The starting design was an 82-residue helical minibinder set against a strongly acidic face of its target, a DUF4240 domain-containing protein from Actinomycetes.

Target sequence: MDETGFWQLVDDARDAAAGDPEEQAEALVERLLRLTPDEVVDFARQFEARFQRAYTVELWGAAYLLLGGASEDGFDYFRCWLIGQGRDVFEGAVHQPDELAELVPDFDEDEDGDGEELGYAADEAYERLTGLPLPDLGVRQPPVAAGPSFDFADGAAMAARYPRLWELYGD

Starting binder sequence: YQEFFDSLTPTRQRLFLALLASTPGGPDDDDVRREVRRFRRALERYAGDDDEELTEVFARRLYFRRIFNARRNGTYREFLRR

Every structure and ranking here was predicted, and nothing was measured. Binder helix 3 ran from the target's G68–S71 loop past D110 and D114 to E22, presenting a row of arginines. Helix 4 laid F64 on target Y120 and F68 among target F51, Y77 and C80, with more arginines around them. Helix 5 rested on the target's P133–D136 loop. This design was the first baseline.

## Design 1: R60→Y and L80→S

Binder R60 formed a salt bridge with target E124, and L80 lay against target P133 and D136. With tyrosine and serine in their places, the design ranked about level with the baseline. Y60 hydrogen-bonded to E124 and S80 still touched P133, which may have preserved enough of both contacts. Neither substitution was kept.

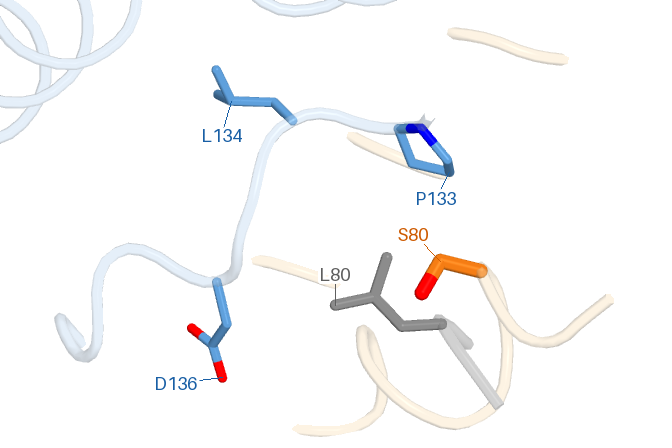
Binder L80→S near target P133, L134 and D136, with the old side chain gray, the new one orange and target residues blue. Throughout, dashed lines are the polar contacts of just the one model drawn; only those that persist from model to model count as bonds in the text.

## Design 2: R37→E and R65→D

Two binder charges were reversed: R37, which leaned on target D110, and R65, which paired with target E116. The design ranked far lower, and the binder could not be placed reliably. Repulsion between the new carboxylates and the acidic surface is the likely cause, though each substitution's share is unknown.

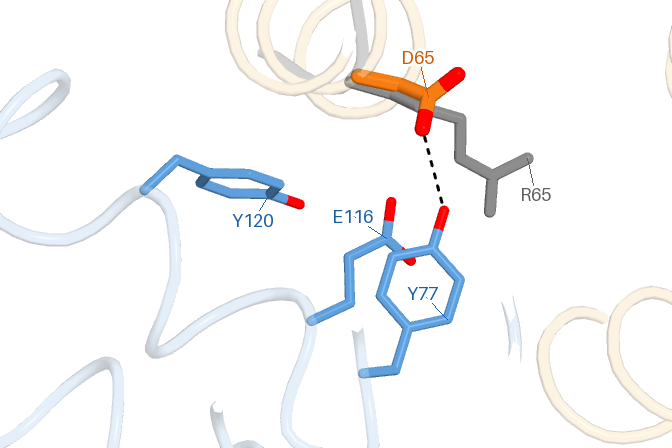
Binder R65→D beside target Y77, E116 and Y120.

## Design 3: P24→V and R72→W

Binder P24, in a loop, grazed target D73, while R72 on helix 4 just reached target D76 and Q141. Replacing them left the rank essentially unchanged. The V24 backbone hydrogen-bonded to D73 and W72 settled against target E48 and F51, but the added contacts brought no evident benefit, and the baseline stood.

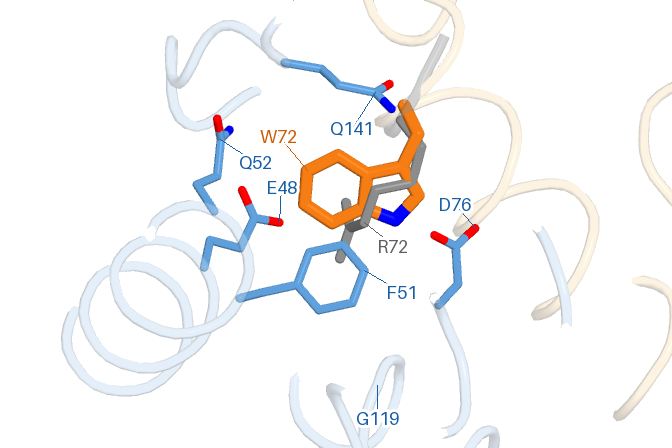
Binder R72→W among target E48, F51, D76 and Q141.

## Design 4: R38→K and R71→L

Binder R38 bridged to target D114, E116 and E117, and R71 to target D123. This pair ranked alongside the baseline and was not carried forward. K38 retained D114 and E116, whereas L71 hardly met the target. Apparently the salt bridges to E117 and D123 could be spared here.

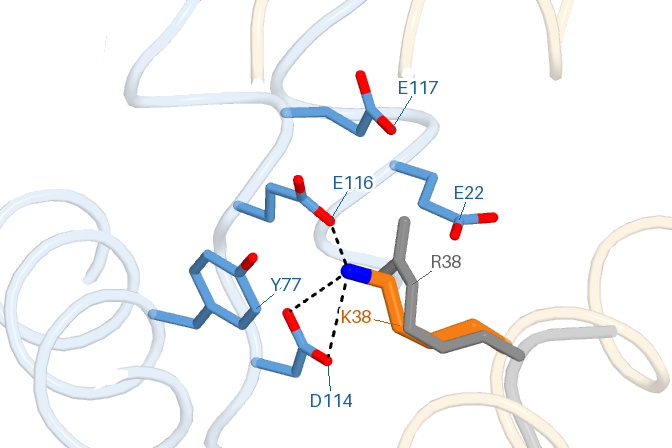
Binder R38→K facing target D114, E116 and E117.

## Design 5: R60→M and F64→I

On binder helix 4, R60 paired with target E124, and F64 covered target Y120, D123 and E124. The substituted design ranked lower. Both new side chains gathered on Y120, with I64 also touching target E116 but no longer D123 or E124. Since position 60 had already tolerated losing its charge, the missing ring at 64 is the likelier cause, though methionine may have contributed.

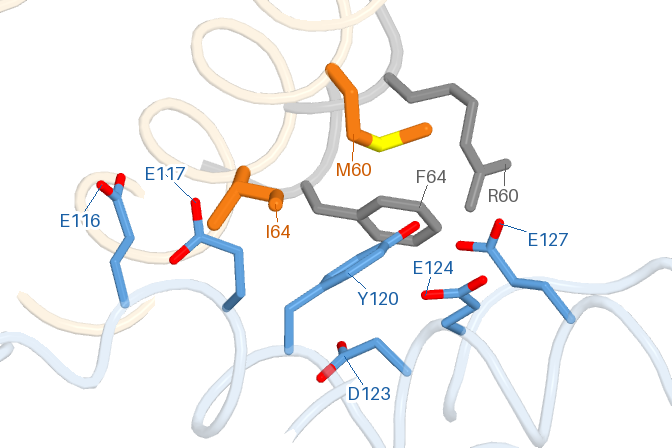
Binder F64→I and R60→M near target E116, Y120, D123 and E124.

## Design 6: T23→V and F64→Y

Binder T23, which brushed target D73, became valine, and the F64 ring over target Y120, D123 and E124 acquired a hydroxyl. The design ranked higher and became the baseline. Y64 kept that packing and added a hydrogen bond to target E127, while V23 remained peripheral. Tyrosine plausibly suits an aromatic patch edged with carboxylates, but the two substitutions were not tested apart.

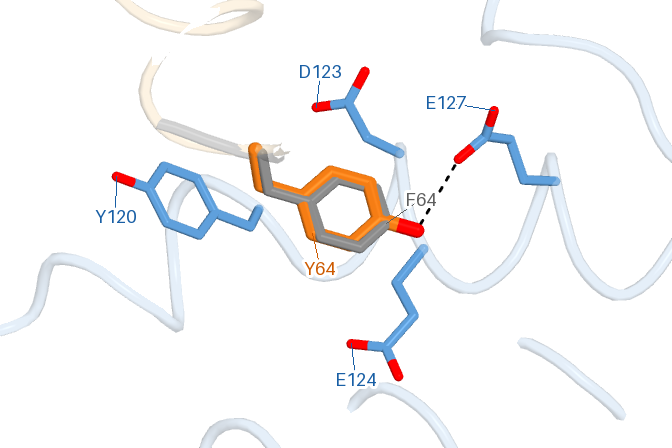
Binder F64→Y against target Y120, D123, E124 and E127.

## Design 7: Y46→F and Y64→H

Two binder tyrosines were replaced: Y46, hydrogen-bonded to target E22, and Y64, which lay on target Y120 and bonded to E127. The result ranked far below the baseline. F46 had no stable partner, and H64 kept its packing without reaching E127. Losing both hydroxyl contacts, along with some ring surface at 64, may account for the drop.

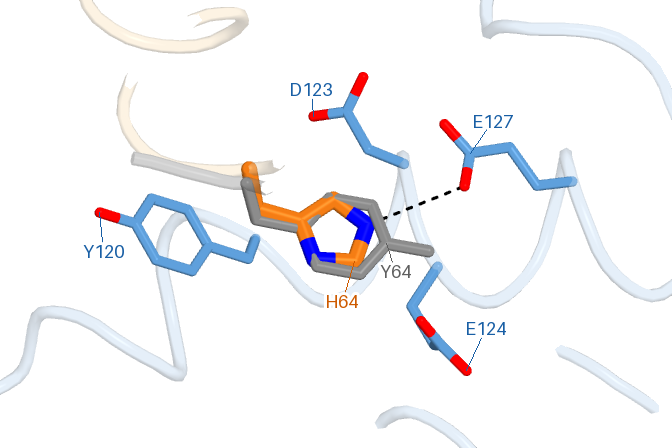
Binder Y64→H beside target Y120, D123, E124 and E127.

## Design 8: R38→Y and I67→V

Binder R38 sat in the target's D114, E116 and E117 cluster, and I67 skimmed target D123. The design ranked about the same, so the baseline stayed. Y38 turned to target E22, V67 met D123, and binder R41 took over salt bridging to E22 from R45 and R61. Neighbouring arginines seemed able to cover for one another.

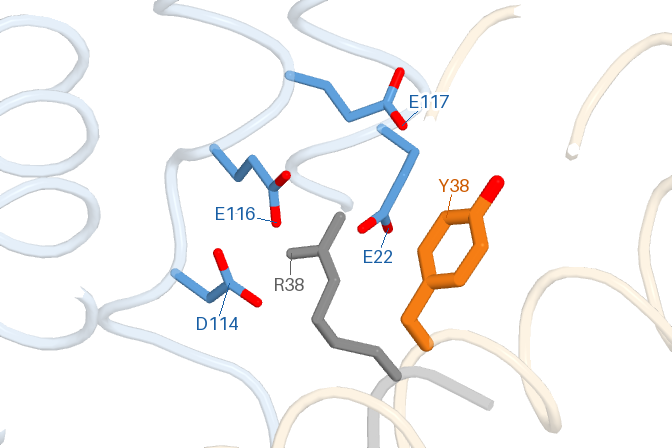
Binder R38→Y with target E22, D114, E116 and E117.

## Design 9: R33→I and R45→N

Along binder helix 3, R33 engaged the target backbone at L67 and G68 as well as E109, while R45 paired with target D20 and E22. Removing both arginines lowered the rank. Neither replacement held a contact, and binder D30 and R37 lost their packing on target G69 and D110, suggesting that the helix was less well seated.

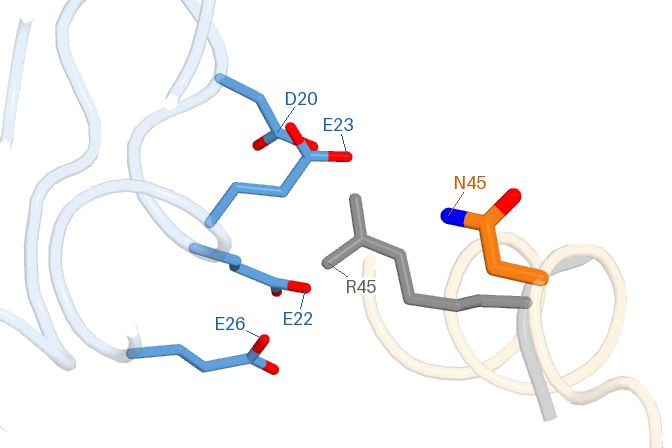
Binder R45→N near target D20, E22, E23 and E26.

## Design 10: Y64→H and R77→V

Histidine again replaced binder Y64 over target Y120, this time with valine for R77, the salt-bridge partner of target D136. This design ranked lower than the baseline. H64 lost target D123 and E127, and V77 touched D136 without a complementary charge. Either loss could matter, although a second decline with histidine hints that position 64 prefers the larger ring.

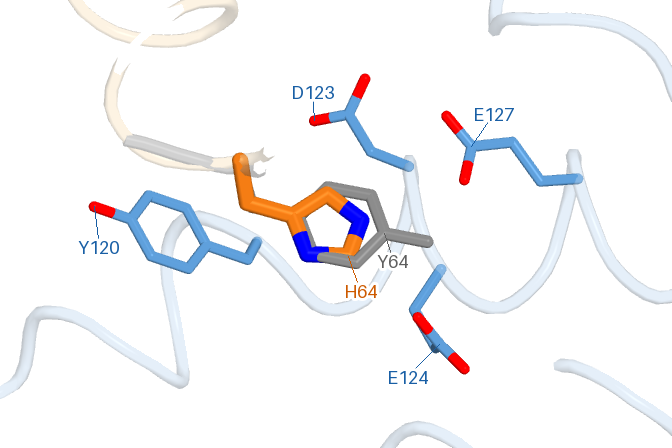
Binder Y64→H over target Y120, D123, E124 and E127.

## Design 11: R33→L and R72→Y

Binder R33 held the target's L67–G68 backbone and E109, and in this baseline R72 contacted target F51, D76 and Q141. The substitutions sent the rank far lower. Y72 found target E48 and F51, but L33 made no lasting contact and binder D30 left target G69. An aromatic at 72 had been tolerated earlier, so suspicion falls mainly on leucine, whose side chain cannot donate hydrogen bonds.

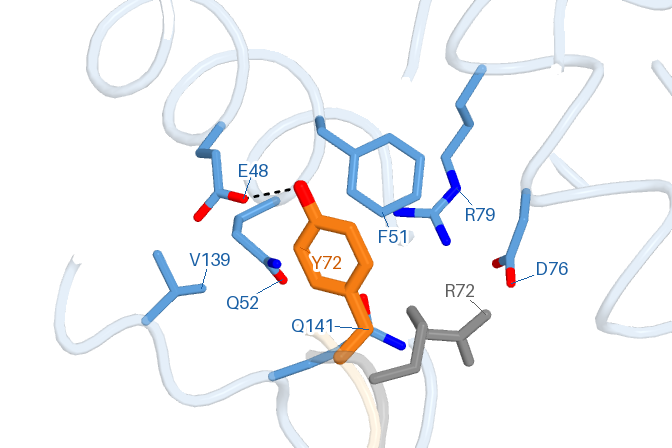
Binder R72→Y among target E48, F51, D76 and Q141.

## Design 12: D30→N and R77→K

Binder D30 rested on target G69, and R77 paired with target D136. Conservative as both substitutions were, the design ranked lower. N30 stayed on G69, while K77 touched D136 but no longer formed the salt bridge. Valine had lost the same bridge, so arginine's reach may matter here, though an effect of N30 cannot be excluded.

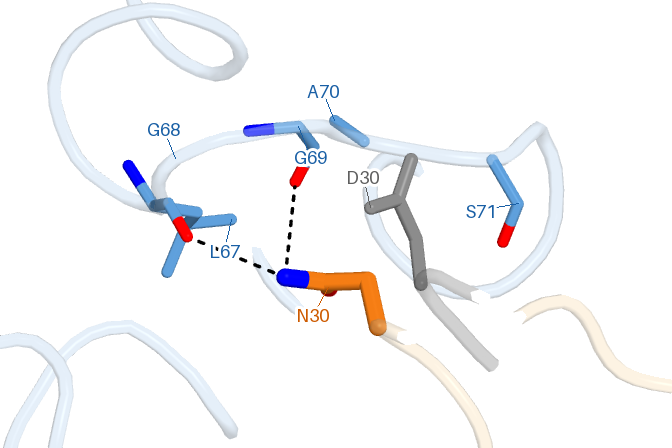
Binder D30→N alongside target L67 through S71.

## Design 13: P24→S and R71→K

Binder P24 made only glancing contact with target D73, and R71 was paired with target D123. With serine and lysine, the design ranked higher, and both went into the baseline. S24 hydrogen-bonded to D73 through backbone and side chain, while K71 kept its bridge. Serine offers an amide hydrogen and a hydroxyl that proline lacks, a plausible advantage beside a carboxylate, although lysine may share the credit.

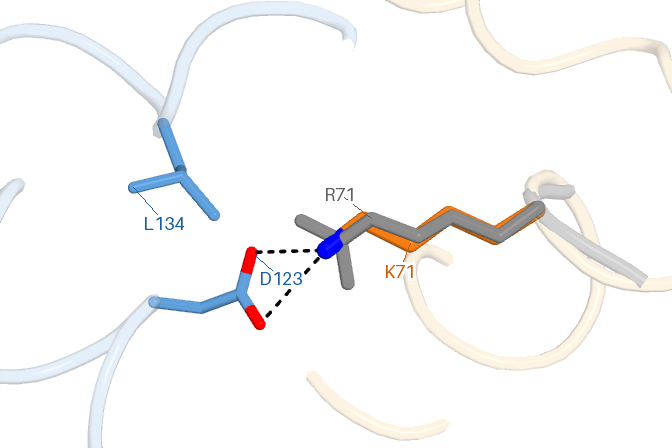
Binder R71→K near target D123 and L134.

## Design 14: Q2→S and S24→D

Binder Q2, on helix 1, had no regular target partner, whereas S24 was hydrogen-bonded to target D73. The rank scarcely moved, and neither substitution was retained. D24 largely let go of D73, but binder R72 formed a salt bridge to it, which perhaps offset the loss.

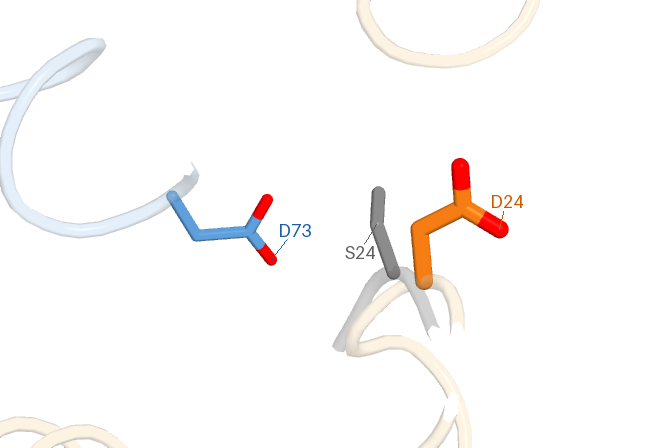
Binder S24→D next to target D73.

## Design 15: R45→P and R65→P

Prolines replaced binder R45, paired with target E22 and E26, and R65, which engaged target Y77 and E116. The design ranked far lower and gave no dependable binding arrangement. Proline removes both the charge and a backbone hydrogen-bond donor, so the substitutions probably disturbed helices 3 and 4 as well as their salt bridges.

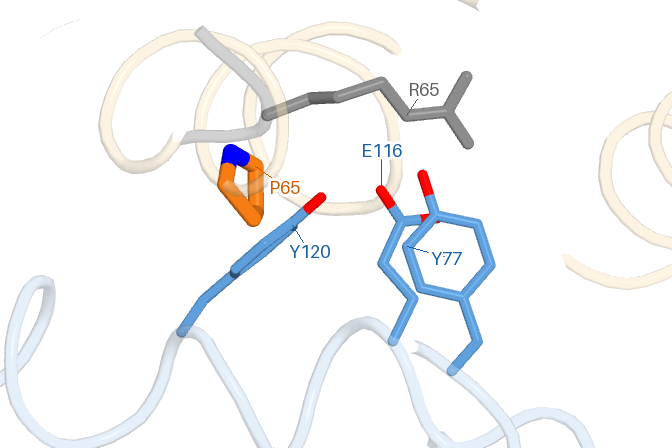
Binder R65→P, laid onto the earlier design's pose, near target Y77, E116 and Y120.

## Design 16: S24→D and T55→V

Aspartate again replaced binder S24, the partner of target D73, now with valine for T55, a helix 4 residue without a consistent target contact. This combination ranked lower. D24 kept only the backbone hydrogen bond, and binder R37 lost its bridge to target E109. Because D24 had been tolerated in design 14, V55 may be involved, but the contacts do not settle it.

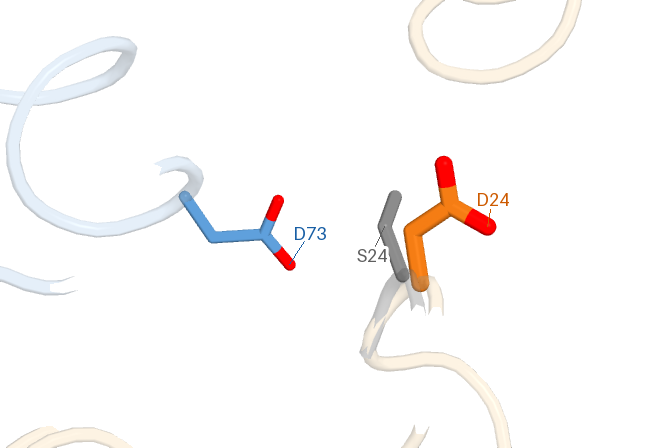
Binder S24→D beside target D73.

## Design 17: R38→K and F79→W

Binder R38 engaged target D114, E116 and E117, while F79 on helix 5 made no persistent contact. The pair ranked higher and became the baseline. K38 kept D114 and E116, and the larger W79 ring reached target P133. Indole stacks well on proline, and K38 had brought no gain in design 4, so tryptophan is the likelier contributor, though it was never tested alone.

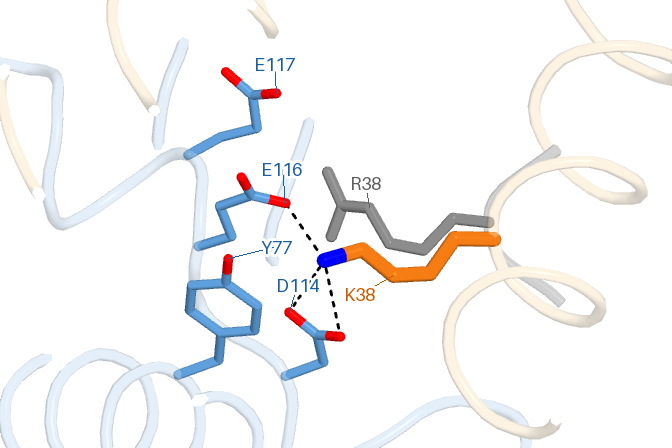
Binder R38→K with target Y77, D114, E116 and E117.

## Design 18: D31→M and R33→K

Binder D31 hydrogen-bonded to target S71, close to the like-charged D73, and R33 bonded to the backbone of target G68. The design ranked far lower and was dropped. M31 lay against D73, K33 found no steady partner, and binder D30 again lost target G69. Positive charge alone may be insufficient at 33, although losing the S71 bond could also have mattered.

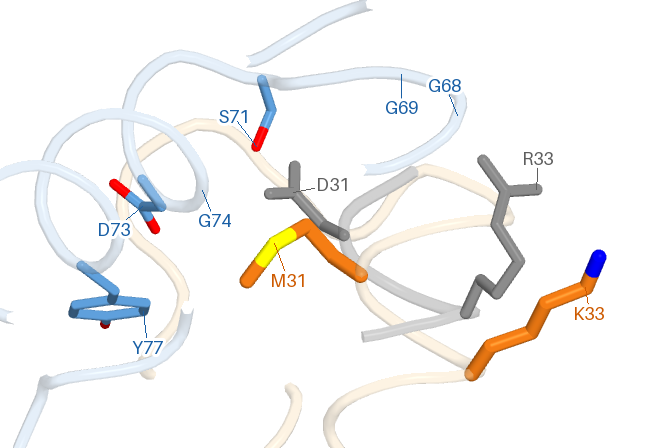
Binder D31→M and R33→K near target G68, G69, S71 and D73.

## The final design and what the target wants

Design 17 was the best overall, ranking far higher than the start with a confidently predicted interface. It carried T23→V, P24→S, R38→K, F64→Y, R71→K and F79→W.

Final binder sequence: YQEFFDSLTPTRQRLFLALLASVSGGPDDDDVRREVRKFRRALERYAGDDDEELTEVFARRLYYRRIFNAKRNGTYREWLRR

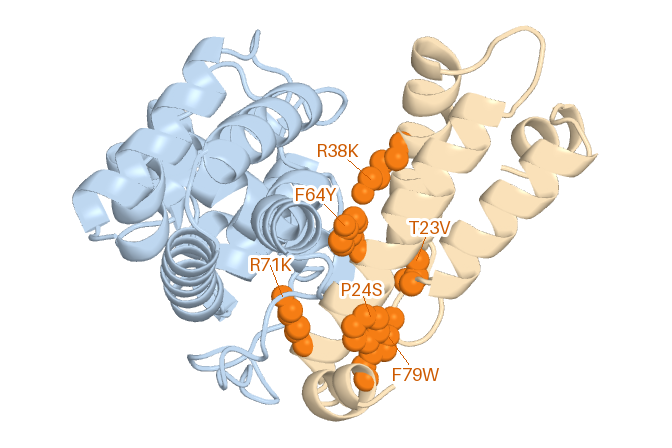
The final complex, with the target pale blue, the binder pale orange and side chains that differ from the start as orange spheres.

The predictions favor an aromatic centre surrounded by positive side chains, although the paired substitutions make each positional preference an inference. At the centre, they favor tyrosine at binder 64 over target Y120, with isoleucine and histidine appearing only in lower-ranked designs. Binder Y63, F68 and Y76 also carried the modelled interface but were never varied. At the edges, the favored residues are serine at binder 24, donating hydrogen bonds to target D73, and tryptophan at 79, against target P133.

Arginine looks particularly useful at binder 33, for the target's G68 backbone, and at 77, for target D136, since even lysine failed to reproduce those interactions. The predictions also favor keeping binder R45 and R65 opposite target E22 and E116, whereas binder positions 38, 71 and, less clearly, 60 and 72 allowed more variety. The things to avoid are acidic replacements facing target D110 and E116, prolines within the interface helices, and aliphatic side chains where the target's backbone calls for a hydrogen-bond donor.